Nanobody design against the DUF4431 domain-containing protein of Morganella morganii

Target sequence: MTLTGTLKRVVFPGPPNYESVEEGDEPEPYWVLFTKAPLTCIKDSPDWGSNDQFQLIVRGDFYSKNQHYLNQQVSVTGEMFYAETGHHHTPVLIDVTAIKGVKVISPSDNH

Starting nanobody: EVQLVESGGGLVQPGGSLRLSCTASGMLYDIIISGWYRQAPGNQRELAATINSKGKTKYADSVKGRFTISRDKNTVYLQMNSLKPEDTAVYYCHLIDRIPSGISFEYWGQGTQVTVSS

Predicted starting complex, target first:
């Protein structure tokens, strides 16, 4: 499945309590895709239409290779799944297989 | 847009002292954690000290009793006393800001070199 949005690095509370970085839980930075609107359900899609933030699950050197995409419009391809552990900080995540830049095209005025 | 600028690094003899400063500029809402990390050549970046918005501090074992972190508004300080050669590293300012929606972002400085050598 391919999602388009703005890619940001977000800090979440991690161990031991997964509740508050301010109170001493470890900060867990993850990349999150912010879509402009919640996903619209399509035929064969799970009920993801209530979500507009998707934590990326990545492997290897993905972060080091793709730093230039932070704060940019991107297209992320991968397999979507529901949160299963305390390290999963959005209700729906994407297990990434590909990423590419997106050229944002603004709507034209009447000219 | 948010920038952290470190200062106060330099060359010092063993047993000496330095005071690092880090000033944050830009749109910040609620700095919930401020800290200093360090990275020696060939090593991973490691925590040296943190301070939360309530003034609670946390230190790496290797610096306890020698380093003191403090914060005044958007400026974070690290007082480093009784410096040892193993304290030689690039020191990075770090903060976590929580925006009104509850989302938190982290920011890093460019680093300031501390060299402890006779």
């Amino acid at each position: 499945m391919t999602l388009t949005g703005t890619l940001k690095r977000v800090v979440f509370p991690g161990p031991p309590n997964y509740e508050s970085v301010e109170e001493g839980d470890e900060p867990e930075p993850y990349w999150v895709l912010f879509t402009k609107a919640p996903l619209t359900c399509i035929k064969d899609s799970p009920d993801w239409g209530s979500n507009d933030q998707f934590q990326l699950i990545v492997r290897g050197d993905f972060y080091s290779k793709n730093q230039h995409y932070l704060n940019q419009q991107v297209s992320v391809t991968g397999e979507m799944f529901y949160a299963e552990t305390g390290h999963h900080h959005t209700p729906v995540l994407i297990d990434v297989t590909a990423i590419k830049g997106v050229k944002v095209i603004s709507p034209s005025d009447n000219h | 847009e948010v920038q952290l600028v470190e200062s106060g690094g330099g060359l010092v003899q063993p047993g000496g002292s330095l005071r690092l400063s880090c000033t944050a500029s830009g749109m910040l809402y609620d700095i919930i954690i401020s800290g200093w990390y360090r990275q020696a050549p060939g090593n991973q970046r490691e925590l040296a000290a943190t301070i939360n918005s309530k003034g609670k501090t946390k230190y790496a074992d290797s610096v306890k009793g020698r380093f003191t972190i403090s914060r005044d508004k958007n400026t974070v300080y690290l007082q480093m006393n009784s410096l040892k050669p193993e304290d030689t590293a690039v020191y990075y300012c770090h903060l976590i800001d929580r925006i009104p929606s509850g989302i938190s972002f982290e920011y890093w400085g460019q680093g300031t070199q501390v060299t402890v050598s006779s």

The site combines a helical stretch of the target, V21, E22 and E23, with a strand surface that includes K8 to V11, P27 and F34. Numbering runs sequentially along each chain and follows no antibody scheme. Residues below belong to the binder unless marked as the target's.

At the start, I32 and I33 of CDR1 rest against the target helix. In CDR2, N52 and S53 hydrogen-bond to target E22, and K54 forms a salt bridge with target E23. CDR3 adds a salt bridge from R98 to target E22 and covers the strands with I96 and I103 to E106. All structures and binding effects described here are computed predictions, not measurements.

1. With S53->K and I103->H, the variant scores far below the starting design. S53 hydrogen-bonds to target E22, and I103 lies against target V10 and F34. The variant has no reliable pose, so its contacts are unknown, but a long lysine may fit the first spot poorly and a polar ring may not suit the second.

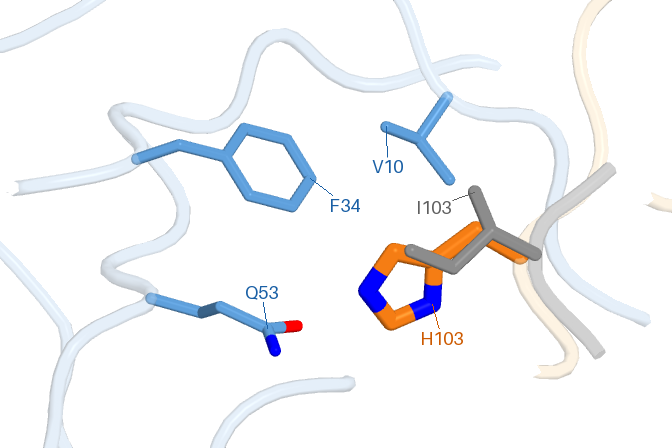
I103->H near target V10, F34 and Q53, with the old side chain gray, the new one orange and target residues blue. In every panel, a dashed line is a polar contact in that particular model; some don't hold up in repeat predictions, and the text doesn't count them.

2. R98->L and E106->N together also score far below the start. The edits remove the charges that pair with target E22 and R9, respectively, and the nanobody cannot be placed with confidence. Losing a salt bridge on each part of the site is a plausible cause.

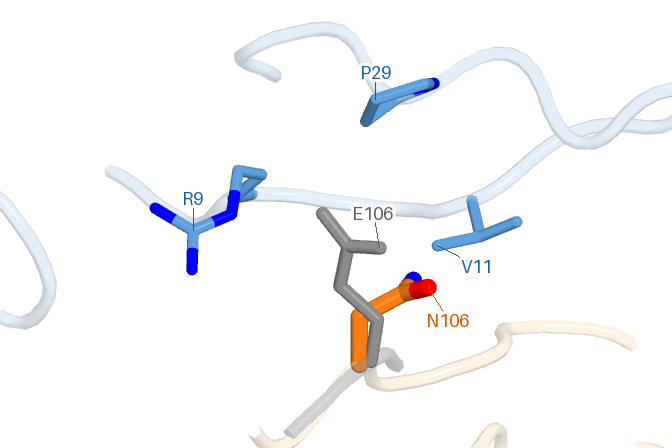
E106->N, overlaid on the earlier pose, with target R9, V11 and P29.

3. This round makes N52->L and I103->K, and scores far below the start. No dependable complex emerges. Leucine cannot reproduce the side-chain hydrogen bond from N52 to the backbone of target E22, and lysine would bring a charge to nonpolar target V10 and F34. Either could be costly.

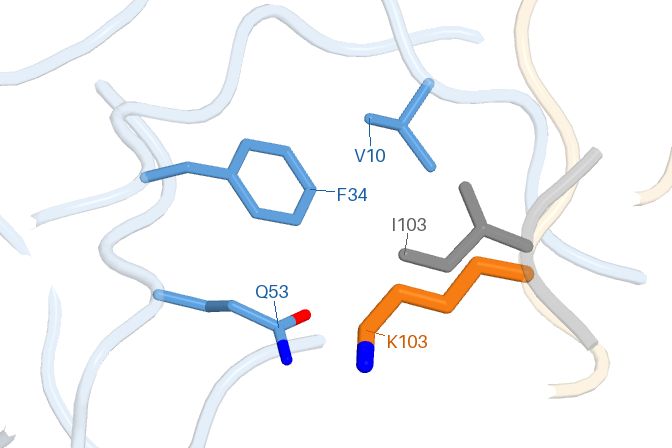
I103->K beside target V10, F34 and Q53.

4. The pair S53->G and K54->L scores far below the starting design. Glycine has no hydroxyl to offer target E22, and leucine has no charge for target E23. The pose becomes uncertain, which suggests that CDR2 needs at least one of these polar links to the acidic helix.

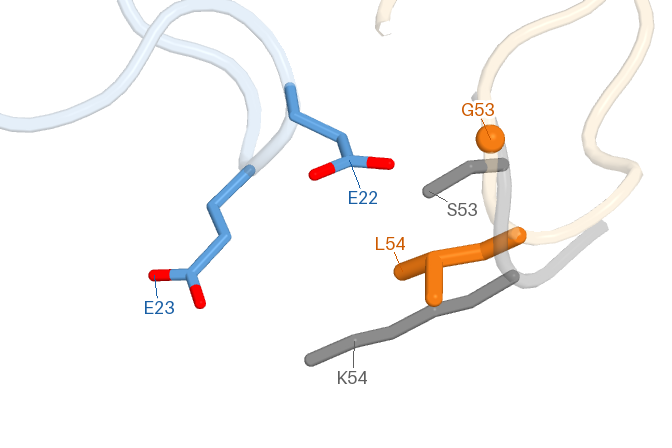
S53->G and K54->L with target E22 and E23.

5. Combining I32->V, N52->R, S53->P and F105->W gives a design that scores far below the start. The first three edits replace residues touching target E22, while the fourth enlarges the ring that lies on target K8. Without a trustworthy pose, the loss cannot be traced to any one of them.

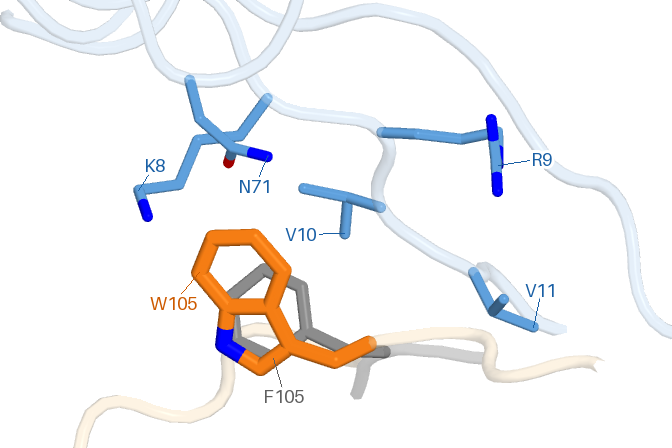
F105->W, overlaid on the earlier pose, with target K8 to V11 and N71.

6. I32->F, I103->V, S104->T and F105->S score far below the start. The edits add bulk beside target E22, trim the side chains covering target V10, F34 and K8, and add a branch where the backbone pairs with target V11. Thinner nonpolar cover may matter, but the placement is too uncertain to show it.

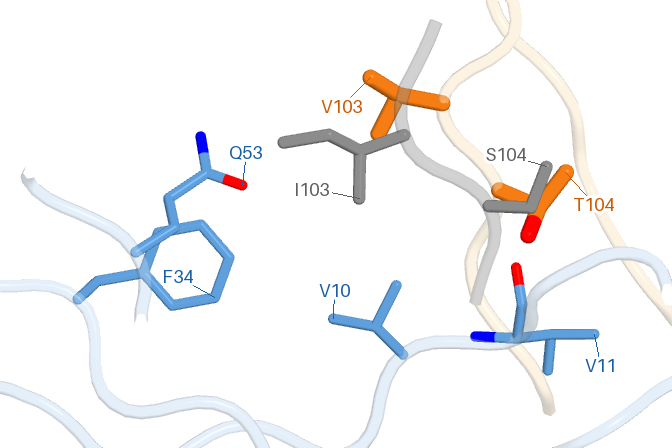
I103->V and S104->T, overlaid on the earlier pose, with target V10, V11, F34 and Q53.

7. With I33->L and S104->L, the variant scores above the start and becomes the best design so far. L104 keeps the serine's backbone hydrogen bond with target V11 and adds packing against target V11 and V21. L33 still touches target V21 but leaves target E22, and I96 loses contact with target V11. The gain plausibly comes from L104 bridging strand and helix, though neither edit is tested alone. Both carry forward.

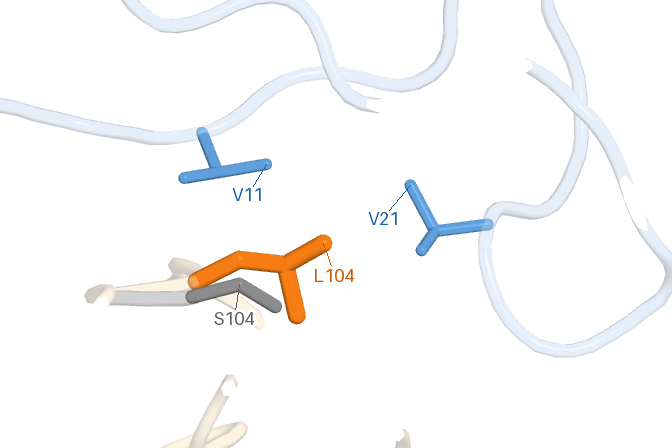
S104->L with target V11 and V21.

8. D30->R, K56->R, R98->Q and I103->L together score above the round 7 design, and all four are kept. Positions 30 and 56 have no stable target contact beforehand, whereas R30 forms a salt bridge with target E22 and R56 forms one with target E23. R98 only grazes target E22 by this stage, so little seems lost when Q98 makes no lasting contact. L103 stays on target F34 but leaves target V10. Better charge pairing with the helix is the likely benefit.

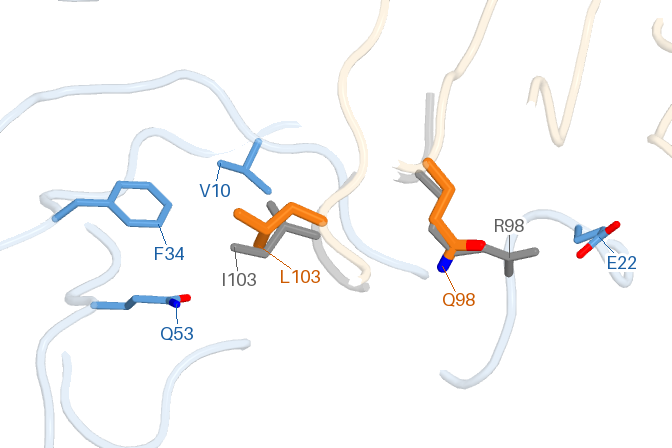
I103->L and R98->Q with target V10, E22, F34 and Q53.

9. The variant carrying N52->L and F105->A scores far below the best design so far, that of round 8. N52 hydrogen-bonds to the backbone of target E22, and F105 now covers target K8 and V10. Leucine lacks the amide and alanine lacks the ring, so either edit could explain why no clear binding mode is predicted.

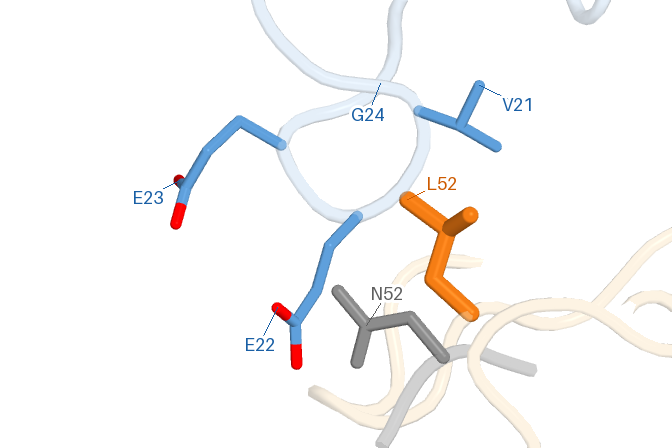
N52->L beside target V21, E22, E23 and G24.

10. This round combines S53->R, Q98->L, L103->I and E106->D, and scores far below the round 8 design. R53 replaces the hydrogen bond to target E22 with packing and a salt bridge, and I103 regains target V10. D106 keeps the glutamate's contacts with target R9 and V11, while L98, like Q98, has no stable partner. These contacts do not explain the drop.

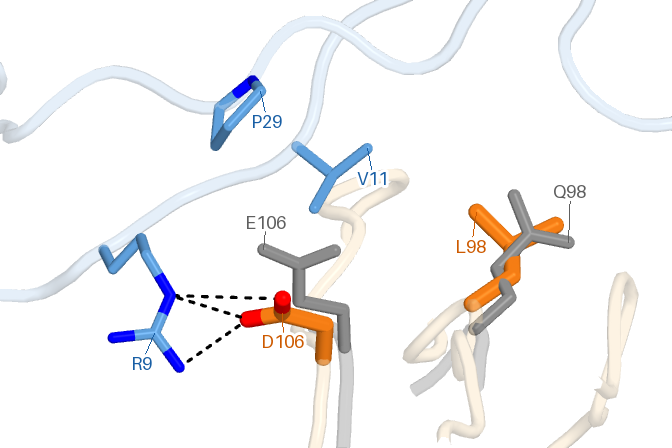
E106->D and Q98->L with target R9, V11 and P29.

11. S53->A with L104->V scores far below the round 8 design. Alanine removes the hydroxyl that bonds to target E22. Valine is shorter than leucine and branches next to the backbone, so it may fail to span target V11 and V21. There is no reliable pose in which to check either idea.

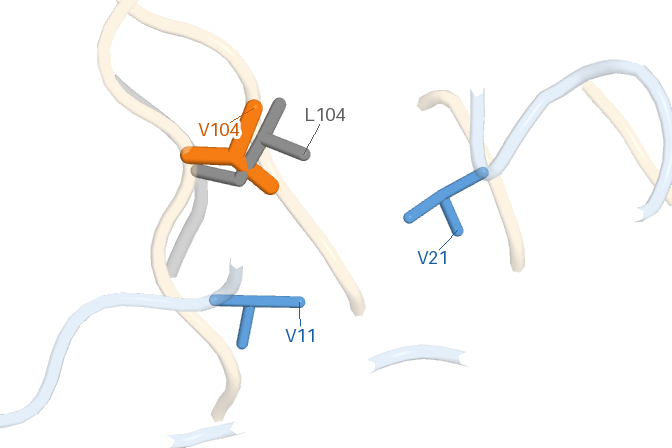
L104->V with target V11 and V21.

12. After N52->S and E106->D, the variant scores above the round 8 design and takes over as the best design so far. S52 gives up the hydrogen bond to target E22 and only brushes it, while K54 gains packing against target E22 and E23. D106 retains the salt bridge with target R9 and the contact with target V11. A smaller residue at 52 may let K54 settle onto the helix, but the shorter acid could also contribute. Its presence here suggests that D106 alone does not account for round 10.

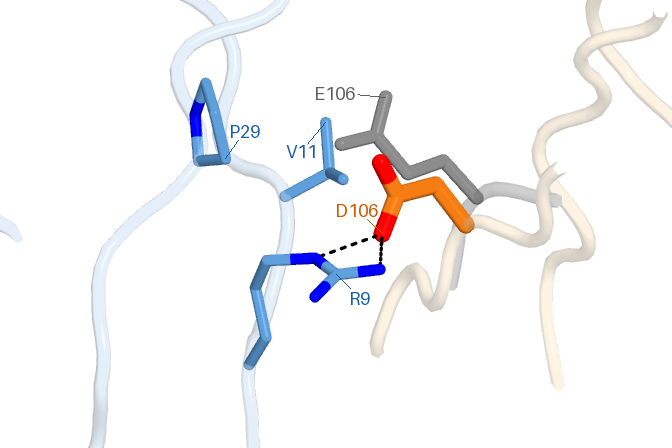
E106->D with target R9, V11 and P29.

13. The set K54->R, I96->W, L103->R and D106->W scores far below the round 12 design. It alters the partner of target E23, puts a bulky ring by target P27, brings a charge to target F34 and removes the acid facing target R9. Any of these could disrupt the fit, and the complex is not confidently modelled.

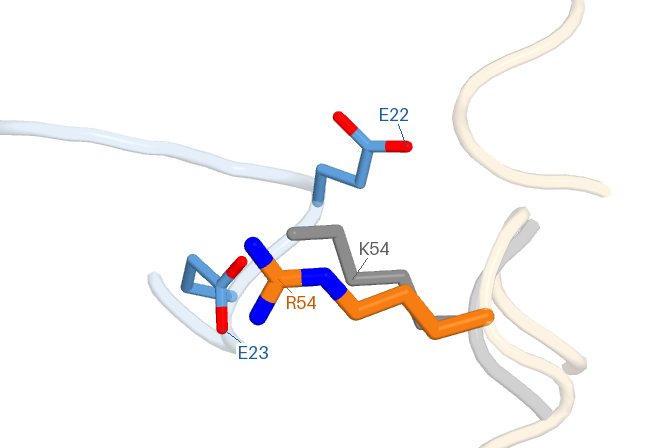
K54->R, overlaid on the earlier pose, with target E22 and E23.

14. With S52->V and L104->T, the design scores far below that of round 12. V52, like the serine, makes only glancing contact with target E22, but K54 stops packing against that residue. T104 keeps the backbone pairing with target V11 and adds another hydrogen bond to its backbone, yet loses the packing on target V11 and V21. The extra polar bond appears not to make up for the lost packing.

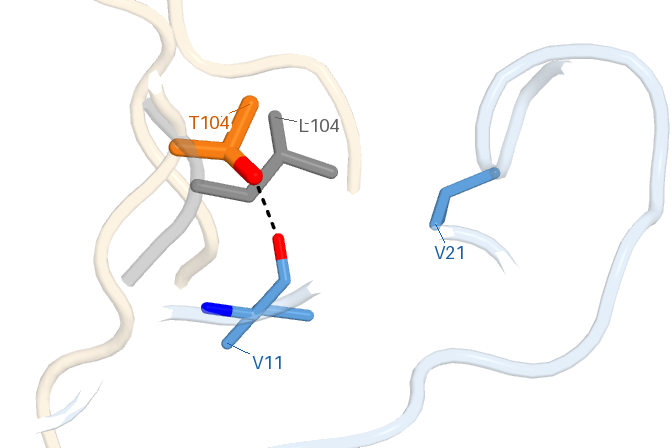
L104->T with target V11 and V21.

15. R56->K and Q98->L score below the best design so far. In that design R56 hydrogen-bonds to the backbone of target E23, whereas K56 forms a salt bridge with its side chain. Position 98 has no persistent contact either way. Arginine's backbone bond may be the more useful link, or leucine may be unfavorable at 98 for reasons the contacts do not show.

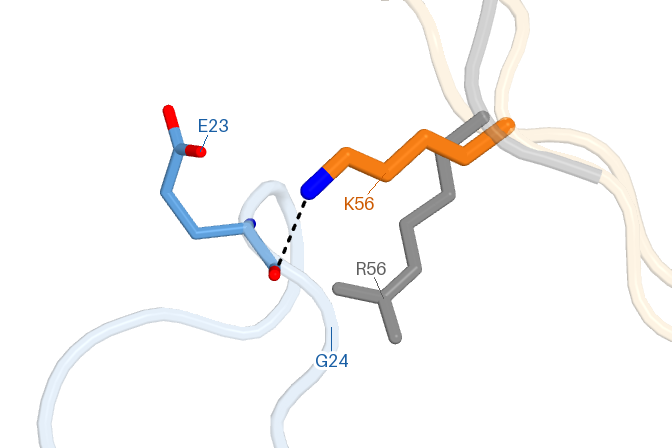
R56->K beside target E23 and G24.

16. Making L33->I, S53->R, L103->N and F105->I gives a variant that scores far below the round 12 design. Its pose is unresolved. Possible costs include losing the serine's bond to target E22, setting a polar amide against target F34, and taking the aromatic ring off target K8 and V10.

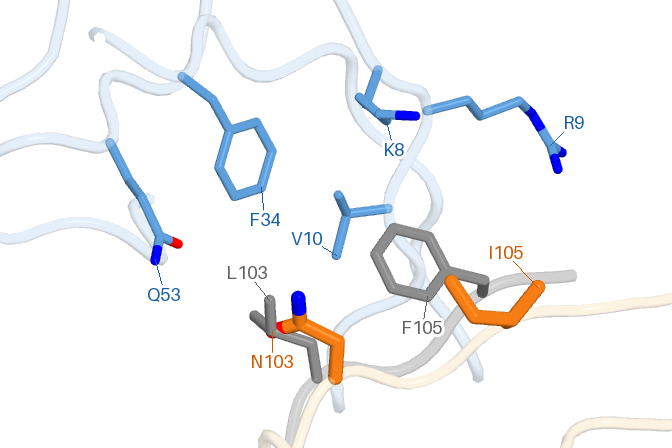
F105->I and L103->N with target K8, R9, V10, F34 and Q53.

17. The pair K54->I and F105->S scores far below the round 12 design. I54 still rests on target E22 and E23 but cannot form the salt bridge, and S105 loses the ring's contacts with target K8 and V10. S52 gains packing and a hydrogen bond at target E22, and R56 gains packing on target E23. These additions apparently fail to offset the missing charge and ring.

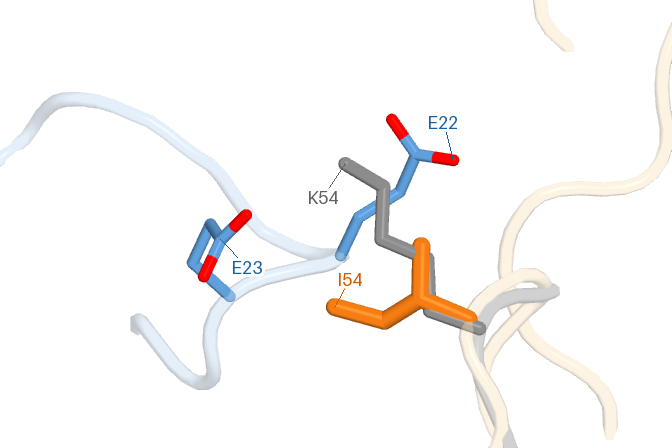
K54->I with target E22 and E23.

The round 12 design is the best overall. It scores far above the start, has a confidently predicted interface, and carries D30->R, I33->L, N52->S, K56->R, R98->Q, I103->L, S104->L and E106->D.

Final nanobody: EVQLVESGGGLVQPGGSLRLSCTASGMLYRIILSGWYRQAPGNQRELAATISSKGRTKYADSVKGRFTISRDKNTVYLQMNSLKPEDTAVYYCHLIDQIPSGLLFDYWGQGTQVTVSS

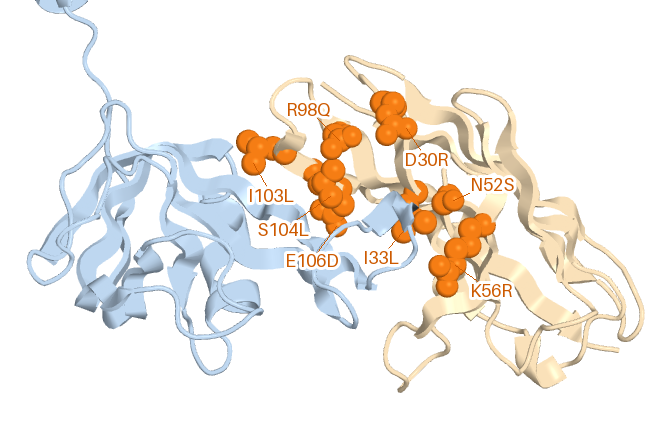
The whole final complex, with the target pale blue, the binder pale orange and side chains that differ from the start as orange spheres.

Every round changes several residues, so the preferences at single positions are inferences. Around target E22 and E23, the predictions favor positive charges and hydrogen-bond donors: R30, K54 and R56, with a small hydroxyl at S53. Position 52 accepts asparagine or serine. Nearby, aliphatic I32 and L33 cover target V21.

On the strands, the predictions favor nonpolar cover and one acid. I96 meets target P27, L103 meets target F34, and the ring of F105 lies over target K8 and V10. L104 pairs its backbone with target V11 while its side chain reaches target V21. Aspartate or glutamate at 106 supplies the salt bridge to target R9.

The edits to avoid, as far as these predictions go, are replacing S53, K54 or F105, putting polar or charged residues at 103, using valine or threonine at 104, and removing the acid at 106. Leucine at 52 or 98 also appears only in lower-scoring variants. Positive charge seems to help only where it fits, since every variant with lysine or arginine at 53 scores far below its parent despite the acidic target residues nearby.